# Mutating a nanobody against an Enterobacteriaceae cytoplasmic protein

The starting design is a 125-residue nanobody (VHH) with no reliably predicted position on its target, a cytoplasmic protein from Enterobacteriaceae. Every structure and binding outcome here is computed, and none is measured.

Target sequence: MFKDKTPAADISALILNIGSQLYASVSYVQQTCDESELDIYRSAVGEIMGRMLIDIMNPIYKQHPELKPKELNRTSHRRFIFRS

Starting nanobody: AVQLQASGGGFVQPGGSLRLSCAASGFRNSIYIMGWFRQAPGKEREFVSAIIVSDGDTYYADSVKGRFTISRDNSKNTVYLQMNSLRAEDTATYYCAARYPVTFLLGRAGYYDYWGQGTQVTVSS

The predicted pose of the binder on its target:
């Protein structure tokens, strides 16, 4: 996606932070709502984040592979550096 | 509700091959993640492989990279794990798992909401 590494890294970090907050919202619904509401809400968040992964994150990491979090590579447990 | 049916385990000698299958039903979305985990006795469940069902992107644990291949049937809703060059340390119960992509992290069992029954893989001479 981005030609220069600096905007690629900044947008990647922002998208990962947005994803972390969306995940927290699913956890909240899991703790506070019934299974049928959780199922609907979780699938809605999943569609949004699936689009973020395919349309934004994957194009960035195709051009800047060094920015890809190691947890997307499945063998490392890297903490994201995001604020809640 | 999402349901997963895993099959294909068995007994094989070192260097042999097995193919695991996992059939999925009940997903609401076109974008979801299916994967395989394994658990040996006395160990935590560990990530093996995952595939993003929509575009077919694949991910592997370092310990299986180059030996195992995850793939999807073009008719969708079924994924396979082709396991080649099997070693004694691959002996485990293998679990198919699935999730909506509500986190970009793939490698922890706690990120997966739906689990199939385990299928045993035993690699011994």
């Amino acid at each position: 996606m981005f030609k220069d590494k600096t905007p690629a890294a900044d947008i990647s970090a922002l998208i990962l932070n947005i994803g972390s907050q969306l995940y927290a919202s699913v956890s909240y619904v899991q703790q506070t709502c019934d299974e049928s509401e959780l199922d609907i809400y979780r699938s809605a968040v999943g569609e949004i984040m699936g689009r973020m992964l395919i349309d934004i994150m994957n194009p960035i990491y195709k051009q800047h592979p060094e920015l890809k979090p190691k947890e997307l590579n499945r063998t490392s447990h890297r903490r994201f550096i995001f604020r809640s | 509700a999402v349901q997963l049916q895993a099959s294909g385990g068995g007994f094989v000698q070192p260097g042999g091959s097995l193919r695991l299958s996992c059939a999925a039903s009940g997903f609401r979305n076109s974008i979801y993640i299916m994967g395989w985990f394994r658990q040996a006795p006395g160990k935590e469940r560990e990530f093996v492989s995952a595939i993003i069902v929509s575009d077919g992107d694949t991910y592997y644990a370092d310990s299986v990279k180059g030996r195992f291949t995850i793939s999807r049937d073009n008719s969708k809703n079924t994924v396979y794990l082709q396991m080649n060059s099997l070693r004694a340390e691959d002996t485990a119960t293998y679990y198919c798992a699935a999730r909506y992509p509500v986190t970009f992290l793939l490698g922890r069992a706690g990120y997966y909401d739906y689990w199939g029954q385990g299928t045993q893989v035993t690699v011994s001479s």

Numbering is sequential along each chain and follows no antibody scheme. Mutations are always in the binder, and each variant is made from the running best, initially the starting design.

## R28K, Y100R and F104Y

This variant models R28K in CDR1 with Y100R and F104Y in CDR3, and it appears to impair binding. CDR3 trades a ring for a positive charge and gains a hydroxyl at 104. Neither design docks convincingly, so no mutation can be singled out.

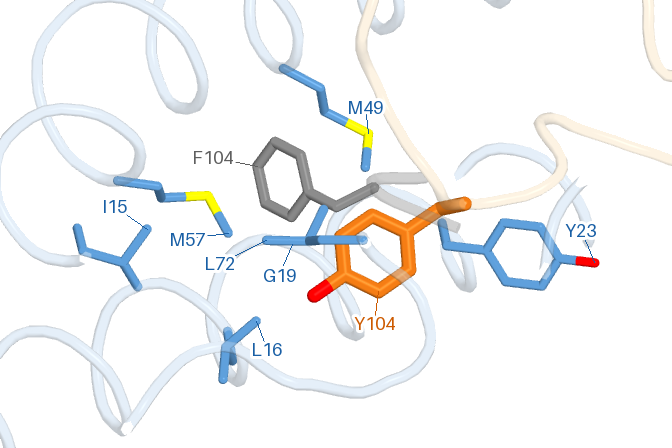
F104Y, with the old side chain gray, the new one orange, and target residues including I15, L16 and M49 blue. Only one of the repeated predictions is pictured each time, with dashes for its possible hydrogen bonds; the text counts only contacts that most of the models share.

## Y59G

The predicted effect of Y59G on binding is unfavorable. Glycine removes an aromatic side chain from CDR2 and may loosen the backbone, though there is no dependable pose to check this against.

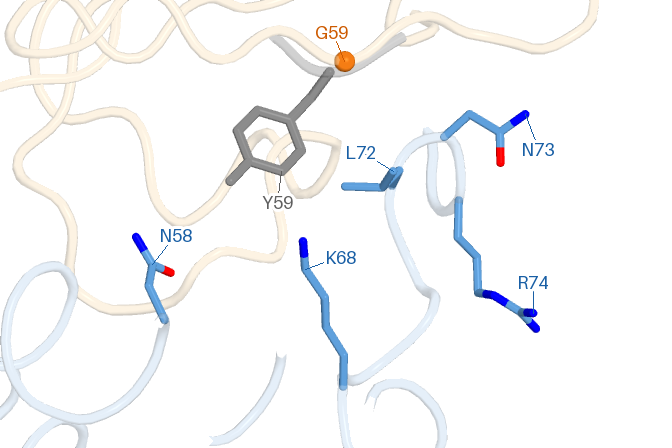
Y59G with target residues including N58, L72 and R74.

## G107I

G107I is probably a neutral change, according to the prediction. The new CDR3 isoleucine only grazes target N73 and R74, perhaps burying too little surface to matter. The starting design stays.

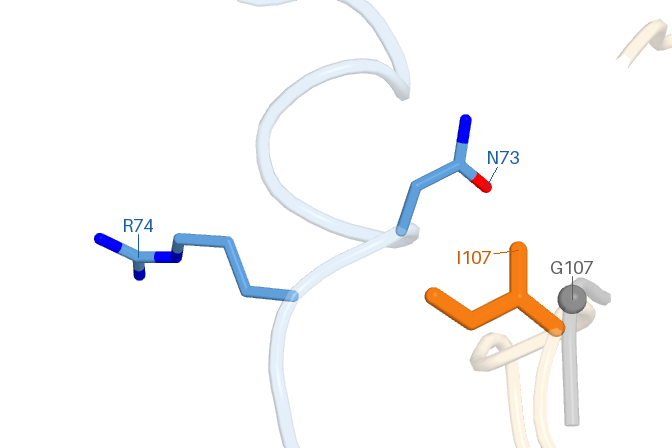
G107I with target N73 and R74.

## N29S

Carrying N29S, the modeled complex appears about as stable as the running best. The smaller, still polar CDR1 side chain brushes target S43 and E47, and it is not kept.

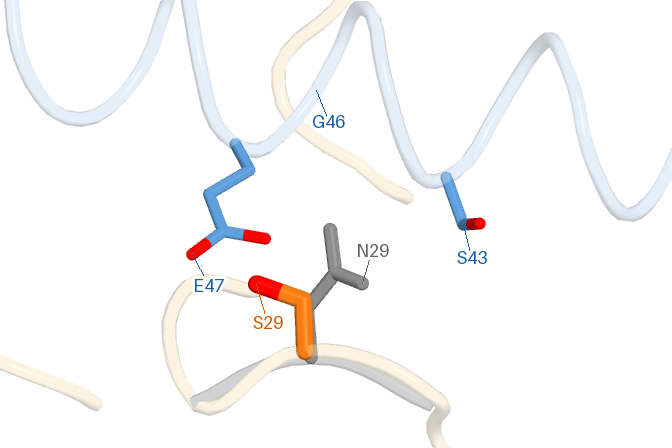
N29S with target S43, G46 and E47.

## R28K, S30M and Y59I

With R28K, S30M and Y59I, predicted binding is diminished. CDR1 keeps its charge but loses a hydroxyl, while CDR2 loses a ring. Both replacements of binder Y59 accompany a setback, but without a settled pose the cause remains open.

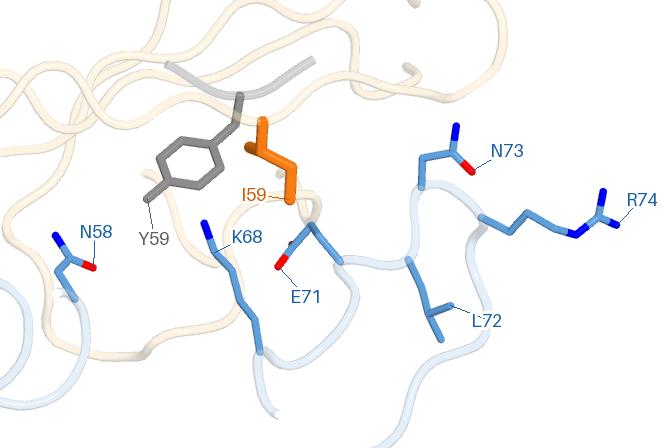
Y59I with target residues including N58, L72 and R74.

## I31L, D57N and T103F

For predicted binding, combining I31L, D57N and T103F is detrimental. The mutations reshape a CDR1 hydrophobe, neutralize a CDR2 acid and add bulk to CDR3. Placement is too uncertain to say which matters.

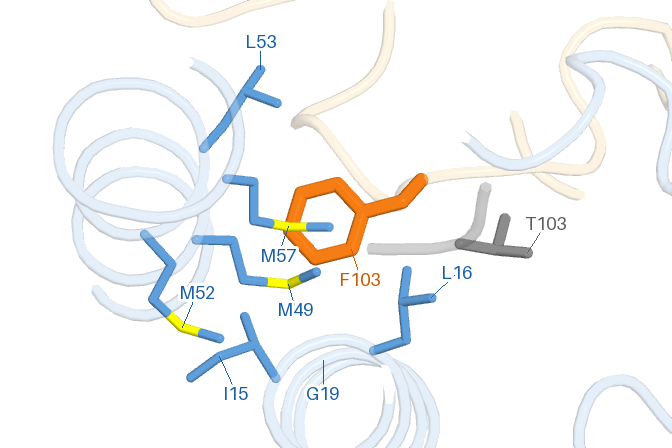
T103F, with the old binder laid onto the new pose, and target residues including L16, M49 and L53.

## F104D

Modeled alone, F104D appears to weaken binding. Aspartate is much costlier to bury than phenylalanine, a plausible penalty if this part of CDR3 meets a nonpolar surface, although neither pose is trustworthy.

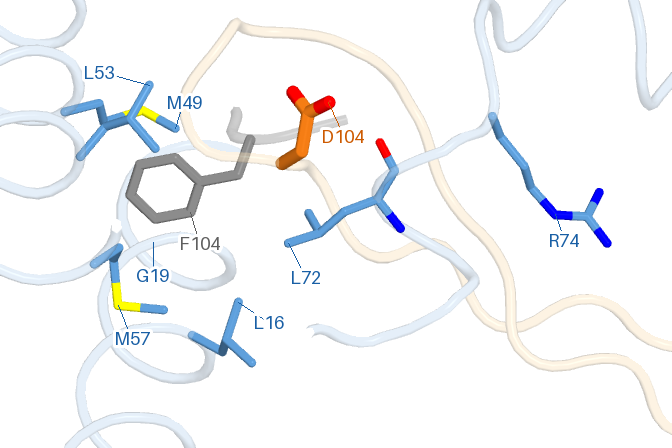
F104D with target residues including L16, M49 and L53.

## I52V

The computed effect of I52V is unfavorable. Valine shortens this CDR2 side chain by one carbon, and no reliable contacts explain the loss.

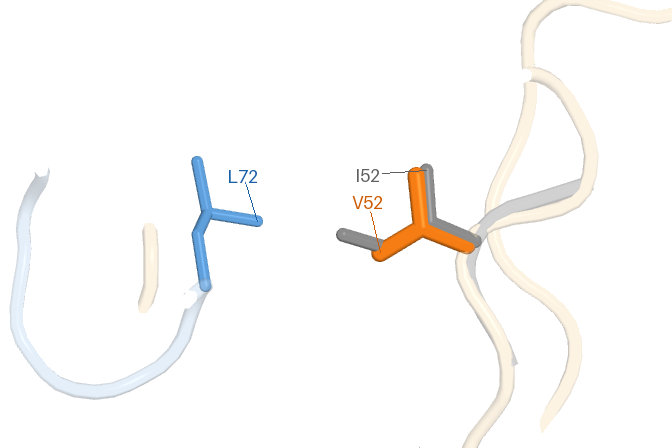
I52V, with the old binder laid onto the new pose, and target L72.

## V102M

V102M probably leaves predicted binding unchanged. A branched CDR3 hydrophobe becomes longer and more flexible, yet the pose stays unresolved. The starting design remains the running best.

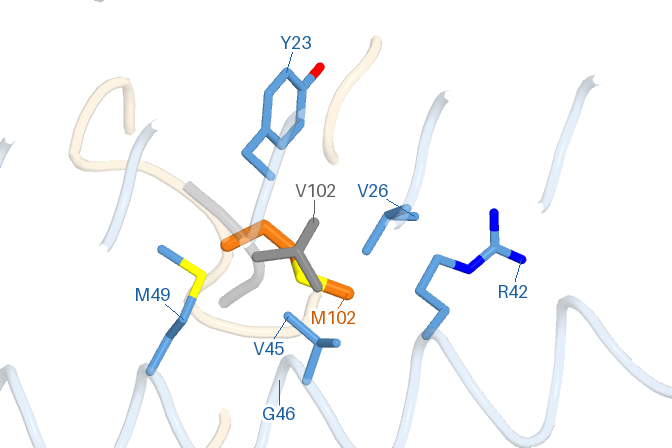
V102M with target residues including Y23, V26 and V45.

## S30R, P101I and Y111E

Carrying S30R, P101I and Y111E, the modeled complex appears more stable than the running best. A pose now emerges, with I101 in CDR3 resting against target G50. Glycine leaves a helix surface open to an incoming hydrophobic side chain, and removing proline may also free the binder's loop.

Binder R30 and E111 make no consistent target contact here, but the credit cannot be divided among simultaneous mutations. All three are carried forward.

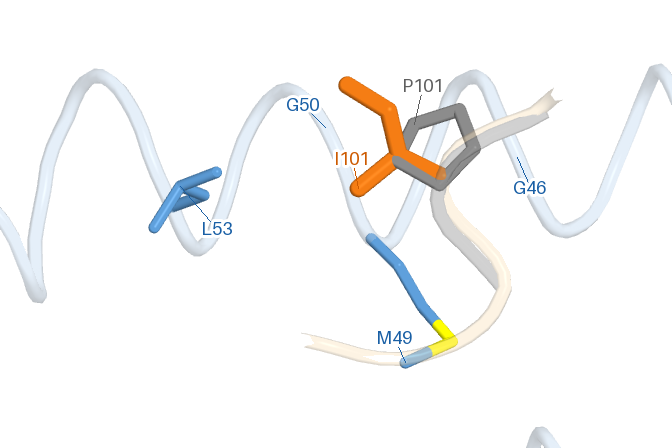
P101I with target G46, M49, G50 and L53.

## R108K

With R108K, predicted binding is preserved. The CDR3 arginine lies against target T75 and H77, hydrogen-bonding to H77 and the T75 backbone, whereas lysine merely skims target R78. The contacts do not explain why this loss is tolerated. Arginine stays.

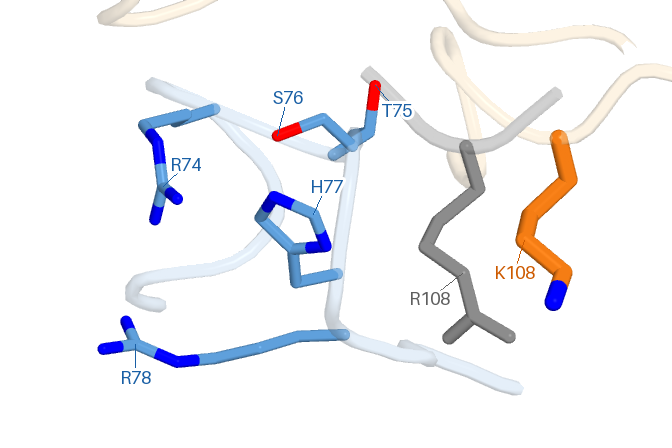
R108K with target residues including T75, H77 and R78.

## N29M

For predicted binding, N29M is strongly detrimental. The CDR1 asparagine hydrogen-bonds to the backbone of target S43 and leans on target E47. With methionine, the binder no longer has a defined pose.

Methionine's side chain cannot donate that bond. Serine, tolerated earlier in a less settled design, is small and polar like asparagine, suggesting that size or polarity matters here.

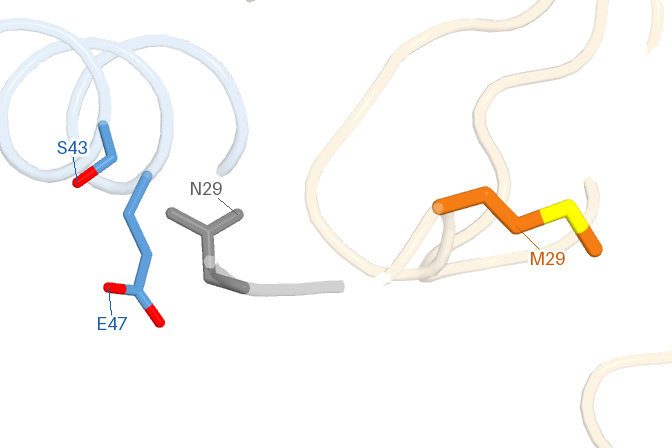
N29M, with the variant laid onto the earlier design's pose, and target S43 and E47.

## I31Y

The next model carries I31Y, which appears to enhance binding greatly. Isoleucine in CDR1 touches target E47, G50 and R51, and tyrosine keeps these contacts while reaching target G46. The two glycines, one helical turn apart, plausibly offer a flat bed for a ring.

Elsewhere, binder D55 gains a hydrogen bond to target N58, binder Y59 meets target L72, and binder I101 reaches target M49. Binder N29 slips off target E47. This variant becomes the running best.

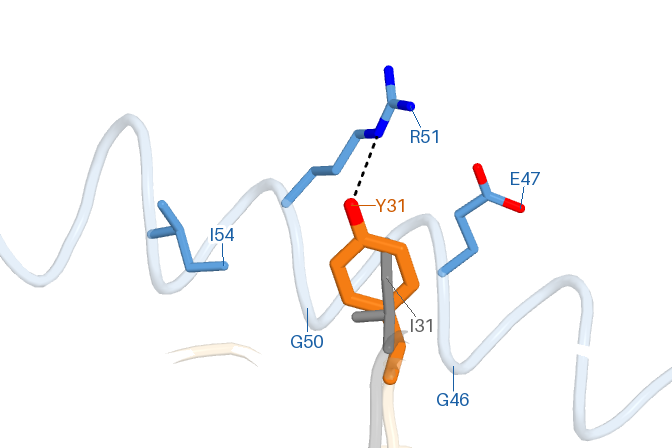
I31Y with target residues including G46, E47, G50 and R51.

## I52L

The predicted effect of I52L is strongly favorable. Leucine has the same size but branches farther from the backbone. As the pose shifts, this CDR2 residue moves from target L53 to target I81.

Binder framework residue F47 now meets target H77, binder D57 forms a salt bridge with target R83, and binder Y59 hydrogen-bonds to the target's I81 backbone. In exchange, binder D55 releases target I54 and N58, and Y59 leaves target L72. The gain likely reflects this broader grip on the target's C-terminal loop. L52 is carried forward.

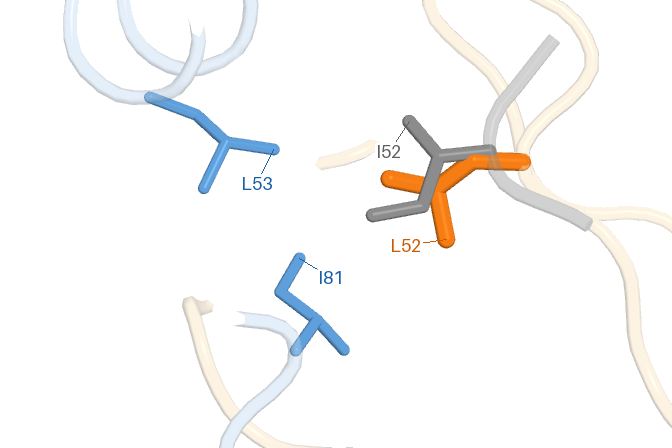
I52L with target L53 and I81.

## Y114R

Y114R is predicted to make a much worse binder. The CDR3 tyrosine hydrogen-bonds to target D39. Arginine instead pairs with target E35, but brings its positive charge close to target R42.

The pose shifts, and binder F47, D57 and Y59 lose their new links to the target loop. Fresh contacts with target I54, M57 and N58 apparently cannot compensate. A new salt bridge has to be weighed against what it displaces.

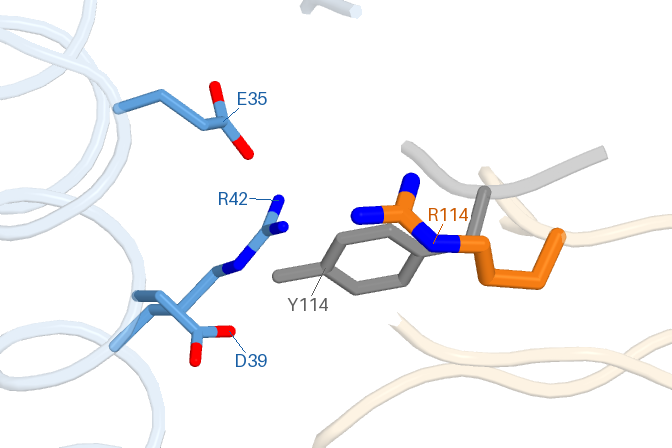
Y114R with target E35, D39 and R42.

## Y31K, V102Y and T103D

Carrying Y31K, V102Y and T103D, the modeled complex appears far less stable than the running best. Binder K31 gains a salt bridge to target E47 but loses the ring's contact with target R51. Binder Y102 keeps valine's partners, target Y23, V26 and V45, and adds target R42. Binder D103, like threonine, rests on target Y23.

Binder F104 also reaches target M57, while binder F47 leaves target H77. Lost aromatic packing, crowding at 102 or a partly buried charge at 103 could each be responsible.

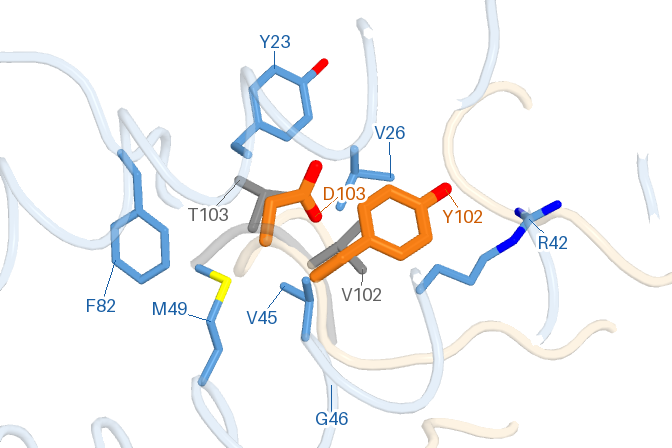
V102Y and T103D with target residues including Y23, V26, R42 and V45.

## E111R

With E111R, predicted binding is sharply diminished. In the running best, this CDR3 glutamate now forms a salt bridge with target R78. Arginine cannot pair with another positive charge and only grazes target Q30.

The pose moves, again breaking the loop contacts of binder F47, D57 and Y59, despite added packing against target G19, L53 and M57. The salt bridge may help hold the whole arrangement.

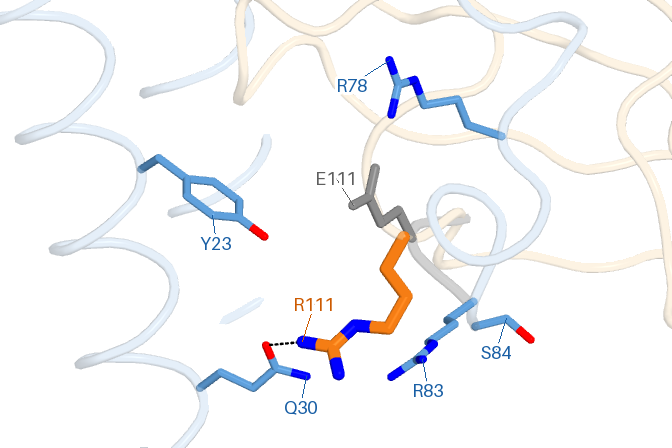
E111R with target residues including Q30, R78 and R83.

## E111D

For predicted binding, E111D is detrimental, though less so than the charge reversal. Aspartate keeps the negative charge but is one carbon shorter, losing the bridge to target R78 and just brushing target Y23. Reach therefore seems to matter alongside charge.

Binder Y114 switches its hydrogen bond from target D39 to R42, and binder F47 leaves target H77, while packing against target I54 and M57 appears. Glutamate stays.

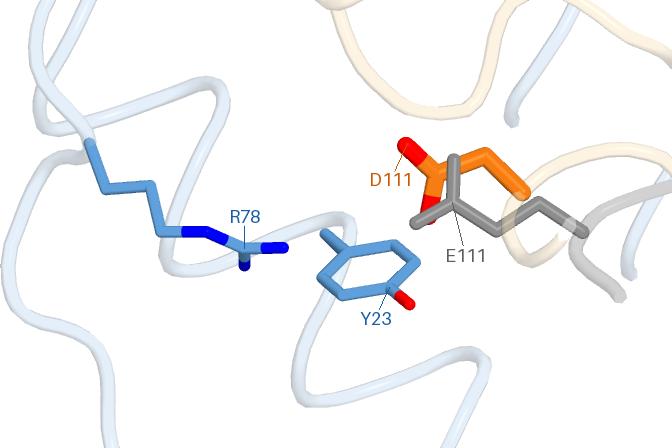
E111D with target Y23 and R78.

## The final design

The overall best carries S30R, I31Y, I52L, P101I and Y111E. It has a confidently modeled interface and is predicted to bind far better than the start.

Final sequence: AVQLQASGGGFVQPGGSLRLSCAASGFRNRYYIMGWFRQAPGKEREFVSAILVSDGDTYYADSVKGRFTISRDNSKNTVYLQMNSLRAEDTATYYCAARYIVTFLLGRAGEYDYWGQGTQVTVSS

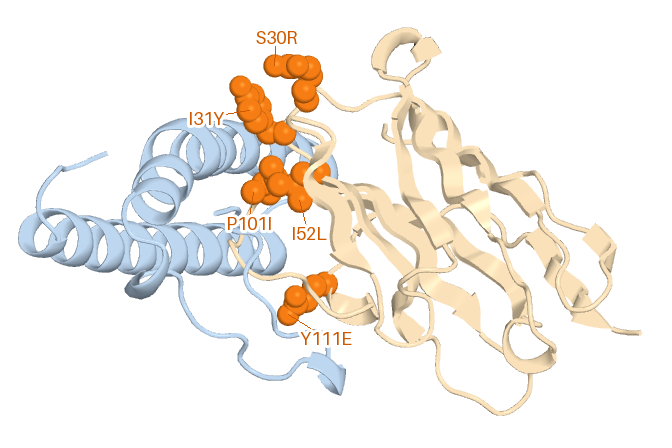
The whole final complex, with the target pale blue, the binder pale orange and side chains that differ from the start as orange spheres.

## What this target wants

The predictions favor a hydrophobic CDR3 against the target's helices. Binder F104 nestles among target I15, L16, M49, M52, L53, I81 and F82, with binder I101 and V102 covering neighboring helical surface. In CDR1, they favor an aromatic ring at 31 over target G46 and G50, and a small hydrogen-bond donor at 29.

They also favor holding the target's C-terminal loop. Binder L52 and Y59 engage target I81, while binder F104 and L106 pair backbone to backbone with target I81 and R79. Binder acids at 57, 62, 111 and 113 meet target arginines, with glutamate's length preferred at 111. Target D39 takes a salt bridge from binder R28 and a hydrogen bond from binder Y114.

In the binder, the predictions argue against arginine at 111 or 114, methionine at 29, aspartate at 104, and trimming the side chains at 52 or 59. They also disfavor extra helix contacts that come at the expense of the grip on the target's loop.